Engineer: One phenylalanine stands out at this site on MreB, the bacterial actin relative that helps rod-shaped cells keep their shape. It opens a short helix, right after a loop, with an arginine beside it. I have a 63-residue minibinder aimed there.
Target, MreB: MIKKLFTEKLYVKITRNRFEIMKVSGDLAVEVVSPAEPFSTSRLLIGEFRLAERHLSDGIKKVLPKQFLKKSPEILMHPLEMIEGGLSEVEEKILREIALGTGAHKVEIWLGKELTPQEAAEKLENA
Starting binder: SEEEEEEERRFKEALNRKFELYEEAPRRAGRPPTEEEEREFERDLFEVLSGLEEARERRRRRQ

This is the structural model for those sequences.
Amino acid sequence: MIKKLFTEKLYVKITRNRFEIMKVSGDLAVEVVSPAEPFSTSRLLIGEFRLAERHLSDGIKKVLPKQFLKKSPEILMHPLEMIEGGLSEVEEKILREIALGTGAHKVEIWLGKELTPQEAAEKLENA
Amino acid sequence: SEEEEEEERRFKEALNRKFELYEEAPRRAGRPPTEEEEREFERDLFEVLSGLEEARERRRRRQ
Repeated sequence: MIKKLFTEKLYVKITRNRFEIMKVSGDLAVEVVSPAEPFSTSRLLIGEFRLAERHLSDGIKKVLPKQFLKKSPEILMHPLEMIEGGLSEVEEKILREIALGTGAHKVEIWLGKELTPQEAAEKLENA
Repeated sequence: SEEEEEEERRFKEALNRKFELYEEAPRRAGRPPTEEEEREFERDLFEVLSGLEEARERRRRRQ
């Protein structure tokens, strides 16, 4: 109960070498990360695990800069590219572990159409 | 703990090495990867990722 009251929910859209990180409650802040050293390759949306994890973590910190209570966010990961036929088990595990590595305590993956902040929050709540 | 952090770091380094090999091997061979090479890459990644997951599970149980 109390943990859910203070838990931030994030909706992260992933395209080639780009994270769009959005709070889905509160001020609806958005941070876009597209690093000069890319985490994607021509064949892999995530082709550099540590780089992807670090940049996602850094981007989350910019969206949540005033976290004095070590709130552990919930993250909905939404890859928008290189998802033909869905994700393999390995591809899903990569995204899940990257998100967990940023400090998230709950990670869900969505492959459908782009969501509004409210829809993304609902996906995390119902999971 | 320092031991738990080191364990996670080793798995992440192993992951990075697998990704590096996946990008470099076809370039070195002068051809795209075969289906068998693709399957081997996926198996290798799954194994390392499973190790990382287990390490993180152990850390959570100690909290």
What holds the two together?

Analyst: That phenylalanine is MreB's Phe49, and its neighbour is Arg50. In the starting model, the binder's helix 1 meets them with Lys12, Leu15, Asn16 and Phe19, and Phe19 also reaches MreB's Leu44 and Ile94. The binder's helix 2 brings Leu45, Phe46, Leu49 and Leu52, mostly against the target's Val90, Lys93, Ile94 and Glu97, while its Arg56 forms salt bridges with MreB's Glu53 and Glu97. Structures and binding verdicts alike are computed here; nothing has been measured. "The reference" means the best design so far, at first the starting binder.

Engineer: Begin on helix 1. Is predicted binding gained or reduced with E13L+L15S+E20L?

Analyst: Reduced, by a large predicted margin. In the reference, Leu15 packs on MreB's Phe49, Glu13 scarcely reaches Arg50, and Glu20 sits near the like-charged Glu48. The mutant adopts a different pose: Leu13 and Ser15 hold no lasting contact, while Leu20 packs on the target's Ser88, Val90 and Glu91. Small, polar serine probably offers Phe49 too little, but the three mutations can't be separated. The reference stays.

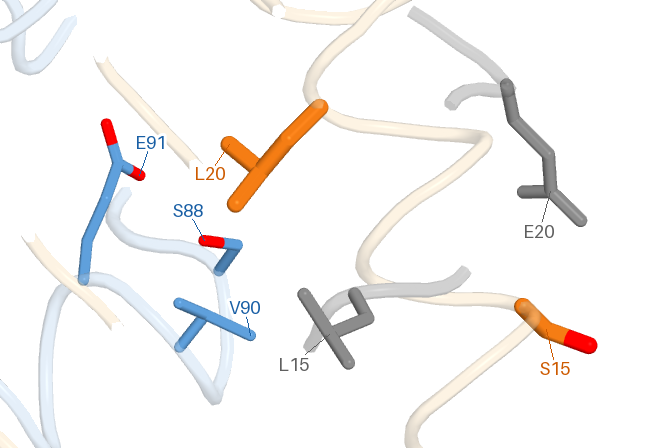
E20L+L15S, with the old side chains in gray, the new ones in orange and MreB's Ser88, Val90 and Glu91 in blue. Here and below, any dashes link polar atoms that lie close in one sampled model; a bond that most other predictions lack is treated as absent in the text.

Engineer: Should I prioritize L45R+R56H, both on helix 2, when choosing which binders to make?

Analyst: No, deprioritize it; predicted binding falls a long way. The reference's Leu45 packs on MreB's Val90, and its Arg56 pairs with the target's Glu53 and Glu97, adding an H-bond to the backbone of Glu97. The modelling gives no trustworthy arrangement for the mutant, so its new contacts can't be read. Placing a charge where leucine met greasy Val90 may be part of the trouble, though R56H could matter as much. The reference is unchanged.

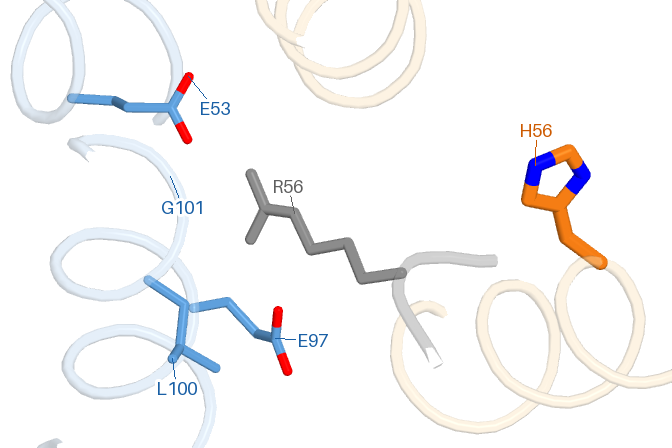
R56H, with the mutant laid over the reference pose and MreB's Glu53, Glu97, Leu100 and Gly101 shown.

Engineer: Pick the right word for the predicted binding of L52F+R56I, also on helix 2: stronger or weaker?

Analyst: Weaker, and strongly so by prediction. Leu52 packs on MreB's Phe49 and Glu97 in the reference, next to the Arg56 salt bridges. In the mutant the pose changes: Phe52 packs on the target's Leu44 and Val90, and Ile56 only grazes Arg43 and Leu44. Isoleucine has no charge to pair with MreB's glutamates, which likely contributes, but L52F is not isolated. The reference stays.

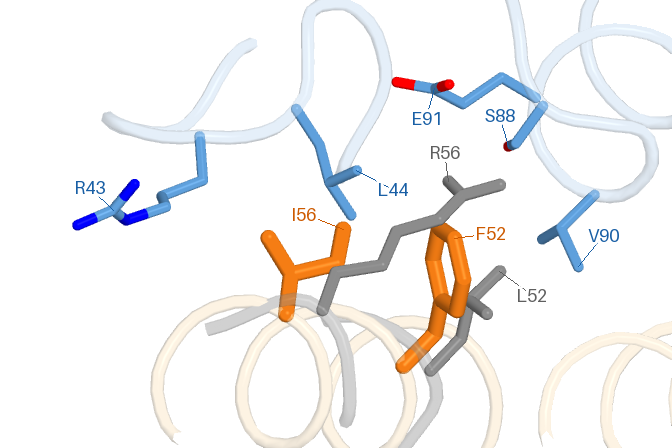
L52F+R56I, with the old binder laid over the mutant and MreB's Arg43, Leu44, Ser88, Val90 and Glu91 shown.

Engineer: Back on helix 1, does E23Y strengthen the predicted binding of the binder to the target?

Analyst: No, binding is predicted to get much weaker. Glu23 packs on MreB's Thr41 and makes an H-bond to it. With tyrosine there, no dependable pose emerges, so what Tyr23 does is unknown. The mutation acts alone, so the drop belongs to it; tyrosine's bulk and lack of charge may both count against it. The reference keeps Glu23.

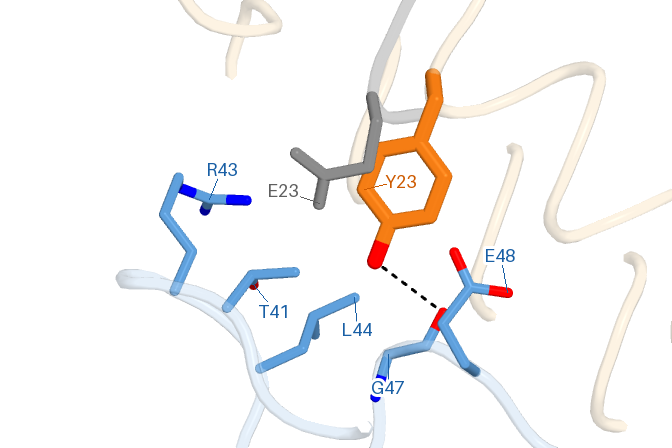
E23Y, with MreB's Thr41, Arg43, Leu44, Gly47 and Glu48 shown.

Engineer: Would L15I, on helix 1, leave the binder binding the target any differently from the reference, by prediction?

Analyst: Yes, more strongly, by a plain predicted margin. Leucine and isoleucine both pack on MreB's Phe49, so the contact at 15 doesn't explain the gain. Elsewhere, the binder's Phe19 adds Ile46, Phe41 adds Leu44 and Leu45 adds Ile94, while Tyr22 loses a backbone H-bond to Arg43. The different shape of an equally greasy side chain may let its neighbours settle better. L15I is carried into the reference.

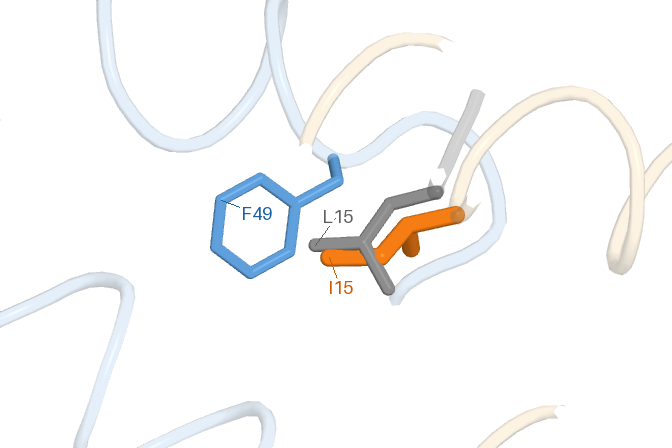
L15I, with MreB's Phe49 shown.

Engineer: I only have budget for variants predicted to improve binding. Does F19D, on helix 1, qualify?

Analyst: It doesn't; predicted binding drops sharply. Phe19 lies against MreB's Leu44, Ile46, Gly47, Glu48, Phe49 and Ile94, the broadest contact any binder side chain makes here. The mutant gives no pose worth reading. Since this mutation is alone, the loss is its own, and a small, negative aspartate is a poor stand-in for an aromatic ring in a largely greasy pocket. The reference keeps Phe19.

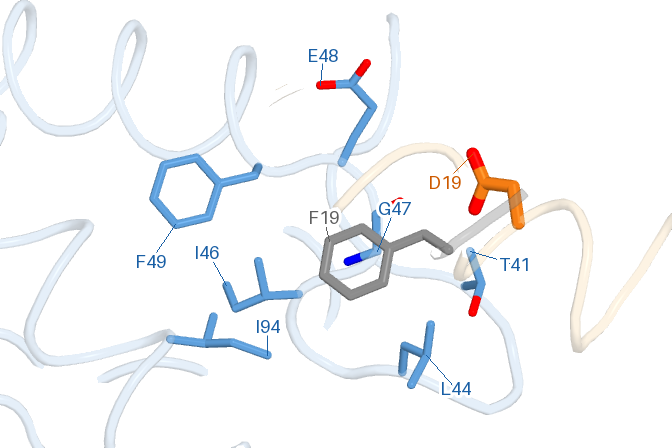
F19D, with the mutant laid over the reference pose and MreB's Thr41, Leu44, Ile46, Gly47, Glu48, Phe49 and Ile94 shown.

Engineer: Is predicted binding gained or reduced with K12E+F19Y+P26Y, all on helix 1?

Analyst: Reduced, by a plain predicted margin. Lys12 packs on MreB's Phe49 and Arg50 and pairs with Glu53; Glu12 keeps the packing but sets like charge near Glu53. Tyr19 gives up Glu48 and Phe49 while making an H-bond to the backbone of Ile46. Tyr26 packs on Arg43, where Pro26 had no steady contact, and the binder's Phe41 loses Leu44. The reversed charge at 12 is a likely cause, but not a proven one. The reference stays.

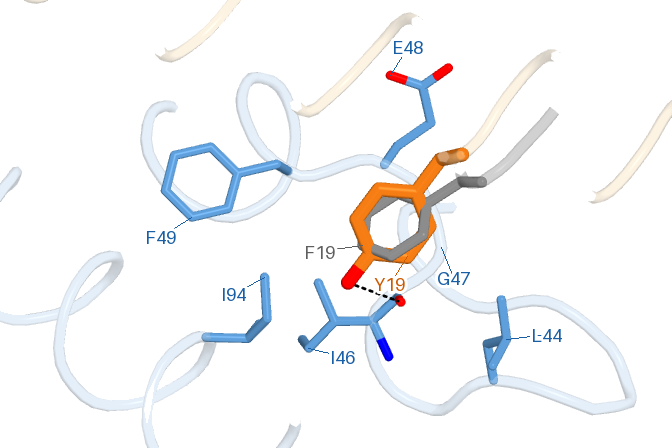
F19Y, with MreB's Leu44, Ile46, Gly47, Glu48, Phe49 and Ile94 shown.

Engineer: Should I prioritize N16L+E42D+F46V, which touches both helices?

Analyst: No, deprioritize it; predicted binding falls heavily. Asn16 makes H-bonds to MreB's Glu48 and to the backbone of Phe49; Leu16 has only packing on Phe49 and Arg50. Asp42 gains a salt bridge with Arg43, and Val46 still packs on Glu89, Val90 and Lys93, as Phe46 did. The binder's Phe19 also loses Leu44 and Ile46. Leucine's inability to replace those H-bonds fits the drop, though the mutations came together. The reference holds.

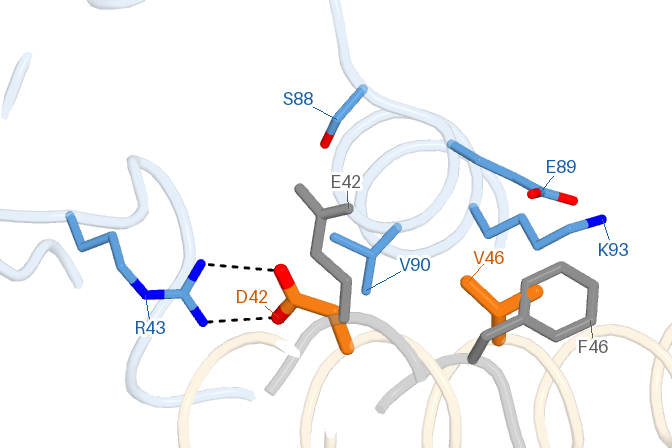
F46V+E42D, with MreB's Arg43, Ser88, Glu89, Val90 and Lys93 shown.

Engineer: Stronger or weaker: which word fits the predicted binding of N16D+F19K+E23V, all on helix 1?

Analyst: Weaker, by a large predicted step. This mutant alters three working contacts: Asn16 with MreB's Glu48 and Phe49, Phe19 with its greasy pocket, and Glu23 with Thr41. No reliable pose comes out, so the replacements can't be judged one by one. Lysine's charge in the Phe19 pocket is a reasonable suspect, since F19D alone also fails there. The reference is unchanged.

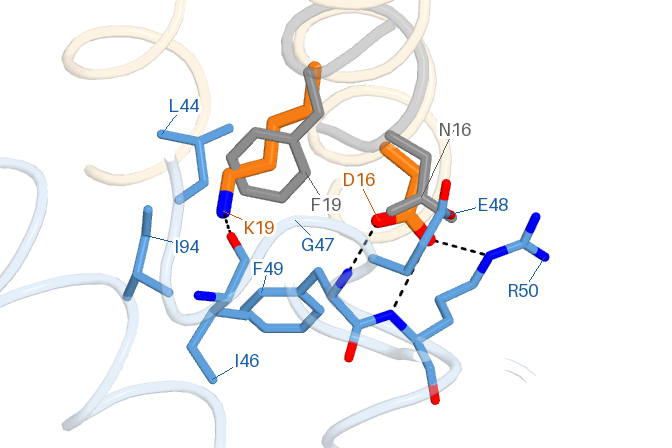
F19K+N16D, with MreB's Leu44, Ile46, Gly47, Glu48, Phe49, Arg50 and Ile94 shown.

Engineer: Does E53Y, on helix 2, strengthen the predicted binding?

Analyst: No, binding is predicted to get plainly weaker. The binder's Glu53 forms a salt bridge with MreB's Lys93, despite sitting near the like-charged Glu97. Tyr53 packs on Glu97 and loses the Lys93 pairing. The mutation is alone, and the lost salt bridge probably outweighs the relief from like charge. Glu53 stays in the reference.

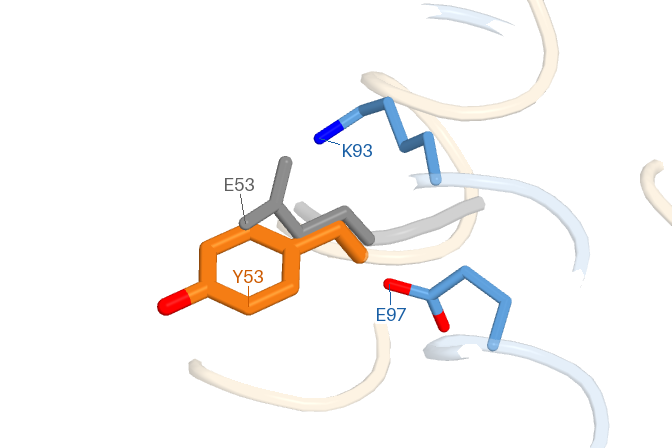
E53Y, with MreB's Lys93 and Glu97 shown.

Engineer: Would R9W+E13Y+R56N leave the binder binding any differently from the reference, by prediction?

Analyst: Yes, far more weakly. Glu13 packs on and pairs with MreB's Arg50, but Tyr13 hardly meets it, and neither does Trp9, where Arg9 had no steady contact. On helix 2, Asn56 keeps just an H-bond to Glu97 in place of Arg56's two salt bridges. Neutral side chains at 13 and 56 forfeit charge pairing, a plausible reason for the loss, with the shares unknown. The reference stays.

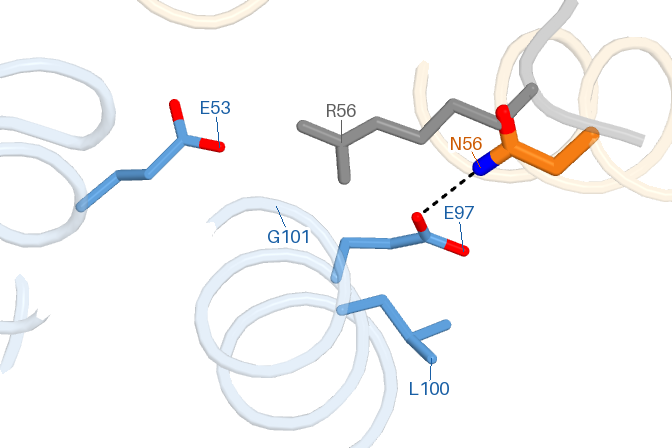
R56N, with MreB's Glu53, Glu97, Leu100 and Gly101 shown.

Engineer: With budget only for predicted improvements, does K12E on its own qualify?

Analyst: It doesn't; predicted binding goes down, plainly rather than drastically. Glu12 still packs on MreB's Phe49 and Arg50 and even pairs with Arg50, but it swaps the Glu53 salt bridge for like charge. That repulsion likely costs more than the new pairing returns. The result shows K12E is harmful by itself, which helps account for the earlier triple mutant without clearing its partners. Lys12 remains.

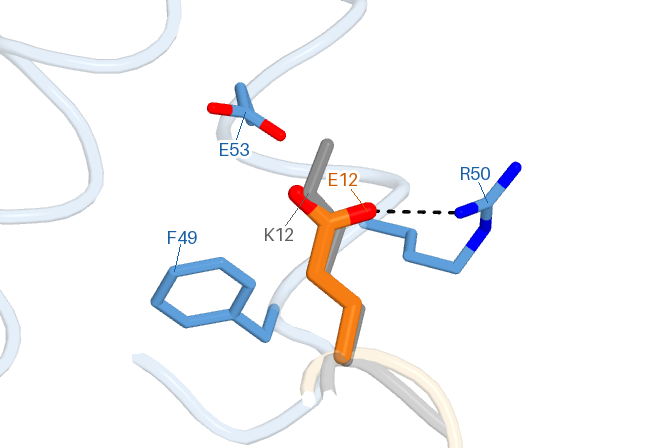
K12E, with MreB's Phe49, Arg50 and Glu53 shown.

Engineer: Is predicted binding gained or reduced with F46V+R56K on helix 2?

Analyst: Reduced, by a wide predicted margin. Val46 keeps only MreB's Val90, losing Glu89 and Lys93. Lys56 retains a salt bridge with Glu97 but loses Glu53 and the H-bond to the Glu97 backbone. On helix 1, Lys12 loses Arg50 and Asn16 loses its H-bonds. Valine's smaller surface may explain the thinner packing; R56K's share is unclear. The reference is kept.

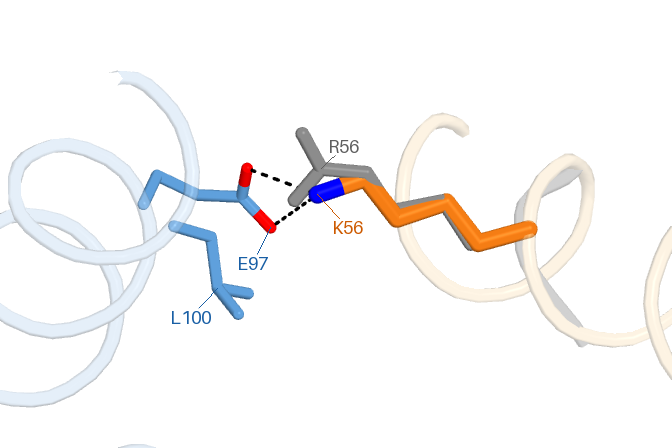
R56K, with the old binder laid over the mutant and MreB's Glu97 and Leu100 shown.

Engineer: Should I prioritize E13V+F46W, one mutation on each helix?

Analyst: Yes, prioritize it; binding is predicted to rise plainly. Val13 still packs on MreB's Arg50 but gives up Glu13's salt bridge. Trp46 packs on the same Glu89, Val90 and Lys93 as Phe46. The contact lists don't explain the gain; tryptophan's larger aromatic surface is a possible reason, and neither mutation can claim it alone. Both go into the reference.

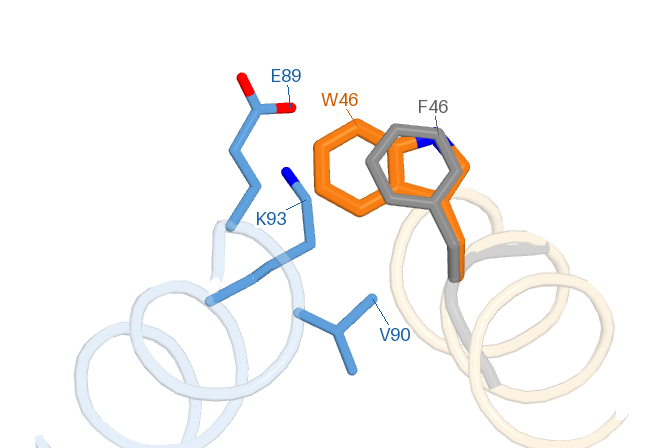
F46W, with MreB's Glu89, Val90 and Lys93 shown.

Engineer: Stronger or weaker: what does the prediction say for V13L+Y22I+L52N?

Analyst: Weaker, by a large predicted amount. Leu13 loses the steady contact with MreB's Arg50, and Ile22 barely meets Arg43, where Tyr22 packs on both Arg43 and Leu44. Asn52 swaps packing on Phe49 and Glu97 for an H-bond to Glu97. The binder's Phe11 newly packs on those two residues, without rescuing the mutant. Polar asparagine is probably a poor partner for Phe49, but the cause remains shared. The reference stands.

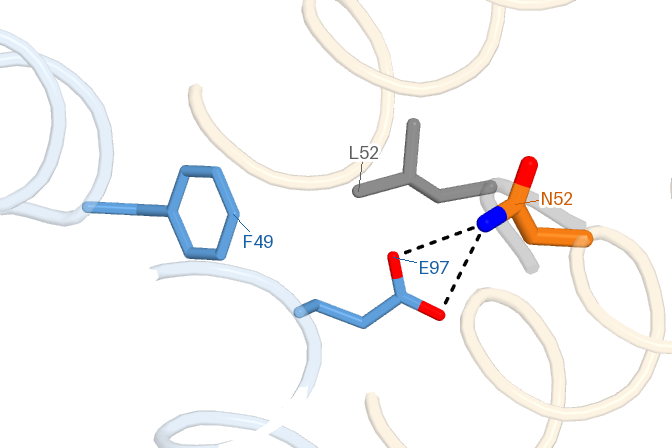
L52N, with MreB's Phe49 and Glu97 shown.

Engineer: Does N16D+E20H+P26A, all on helix 1, strengthen the predicted binding?

Analyst: Yes, it plainly strengthens binding in the predictions. Asp16 gains a salt bridge with MreB's Arg50 and H-bonds to the backbone of Phe49 and Arg50, despite lying near like-charged Glu48. His20 makes an H-bond to Glu48, where Glu20 had no steady contact; Ala26 only brushes Arg43. The binder's Glu23 also pairs with Arg43, while Leu45 loses Ile94 and Leu52 loses Glu97. The new polar contacts plausibly drive the gain, jointly. All three mutations enter the reference.

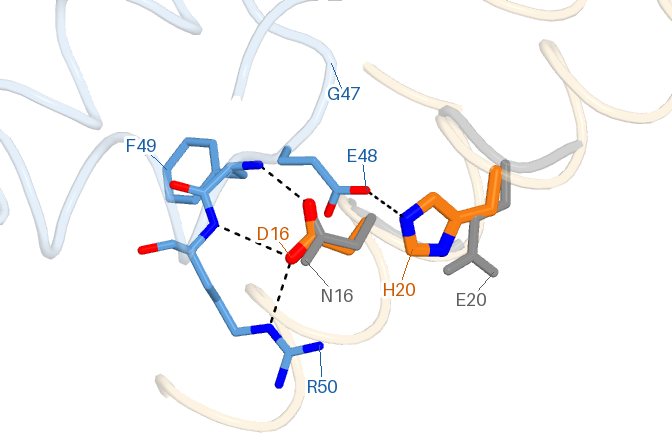
N16D+E20H, with MreB's Gly47, Glu48, Phe49 and Arg50 shown.

Engineer: Would F19Y+L49D, spanning both helices, bind any differently from the reference, by prediction?

Analyst: Yes, much more weakly. The pose shifts: Tyr19 leaves the Phe19 pocket for MreB's Val90 and Lys93, and Asp49 trades Lys93 and Ile94 for a salt bridge with Arg43. Leu52 loses Phe49, and Arg56 loses Glu53 and the Glu97 backbone. A charge in leucine's place against Ile94 is a likely culprit, though F19Y is not cleared. The reference stays.

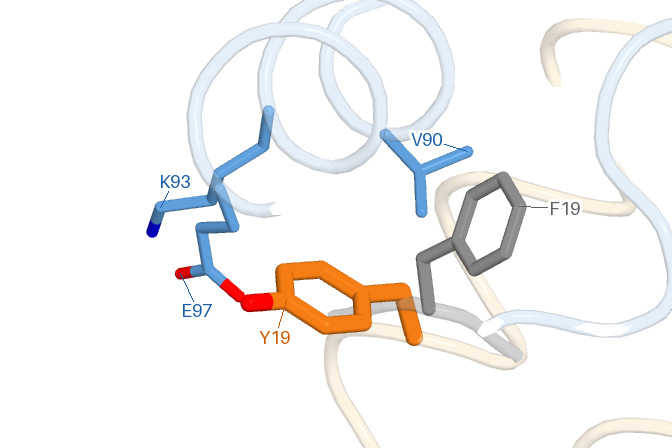
F19Y, with the old binder laid over the mutant and MreB's Val90, Lys93 and Glu97 shown.

Engineer: If I fund only predicted improvements, does Y22R+E42F qualify?

Analyst: It doesn't; predicted binding goes down steeply. Arg22 still packs on MreB's Leu44 and Phe42 still packs on Val90, but Glu42's H-bond to Ser88 is gone, a loss phenylalanine's nonpolar side chain can't make good. Other contacts slip too: Glu23 loses its H-bond to Thr41, and Phe19 loses Phe49. Which mutation starts this is unclear. The reference is unchanged.

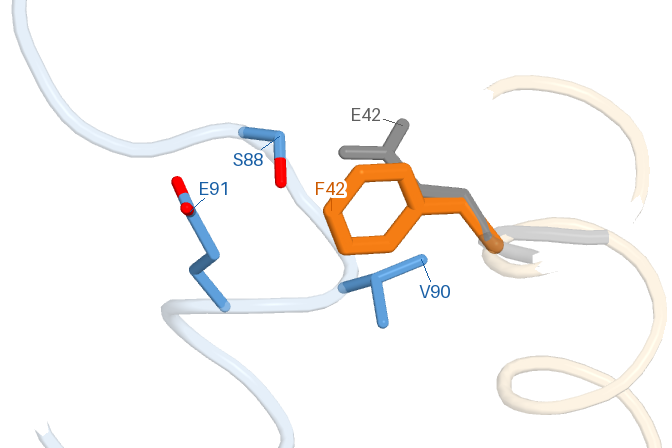
E42F, with MreB's Ser88, Val90 and Glu91 shown.

Engineer: So which design comes out on top overall?

Analyst: The reference as it now stands, carrying E13V+L15I+N16D+E20H+P26A+F46W. Its binding is predicted to be far stronger than the starting binder's.
Final binder: SEEEEEEERRFKVAIDRKFHLYEEAARRAGRPPTEEEEREFERDLWEVLSGLEEARERRRRRQ

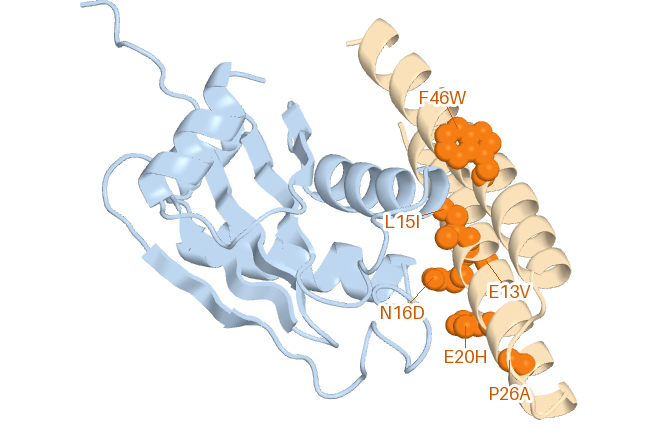
The whole final complex, with MreB in pale blue, the binder in pale orange and the side chains that differ from the start as orange spheres.

Engineer: What does this target want from a binder?

Analyst: The predictions favor a greasy core ringed by matched charges. At the core, position 19 wants phenylalanine: aspartate alone fails badly, lysine fails in company, and tyrosine appears only in losing groups. Position 15 favors isoleucine over leucine against MreB's Phe49. Position 46 seems to want a large aromatic, with tryptophan in a winning pair and valine in two losing groups. Leucines at 45, 49 and 52 look worth keeping, though their replacements were never tested alone.

Around that core, the predictions support Lys12 facing MreB's Glu53, the binder's Glu53 facing Lys93, and Glu23 beside Thr41 and Arg43; single mutations at all three weaken predicted binding. Arg56 answers the target's Glu53 and Glu97, and histidine, isoleucine, asparagine and lysine all sit in losing mutants there, always with partners. Asp16 and His20 suit the Phe49 loop in the final design, but N16D also appears in a losing group, so its value may depend on its neighbours. Valine at 13 is similarly tentative.

What to avoid, then, is charge in the greasy pocket, negative charge at 12, and giving up the salt bridges at 53 and 56 for neutral side chains.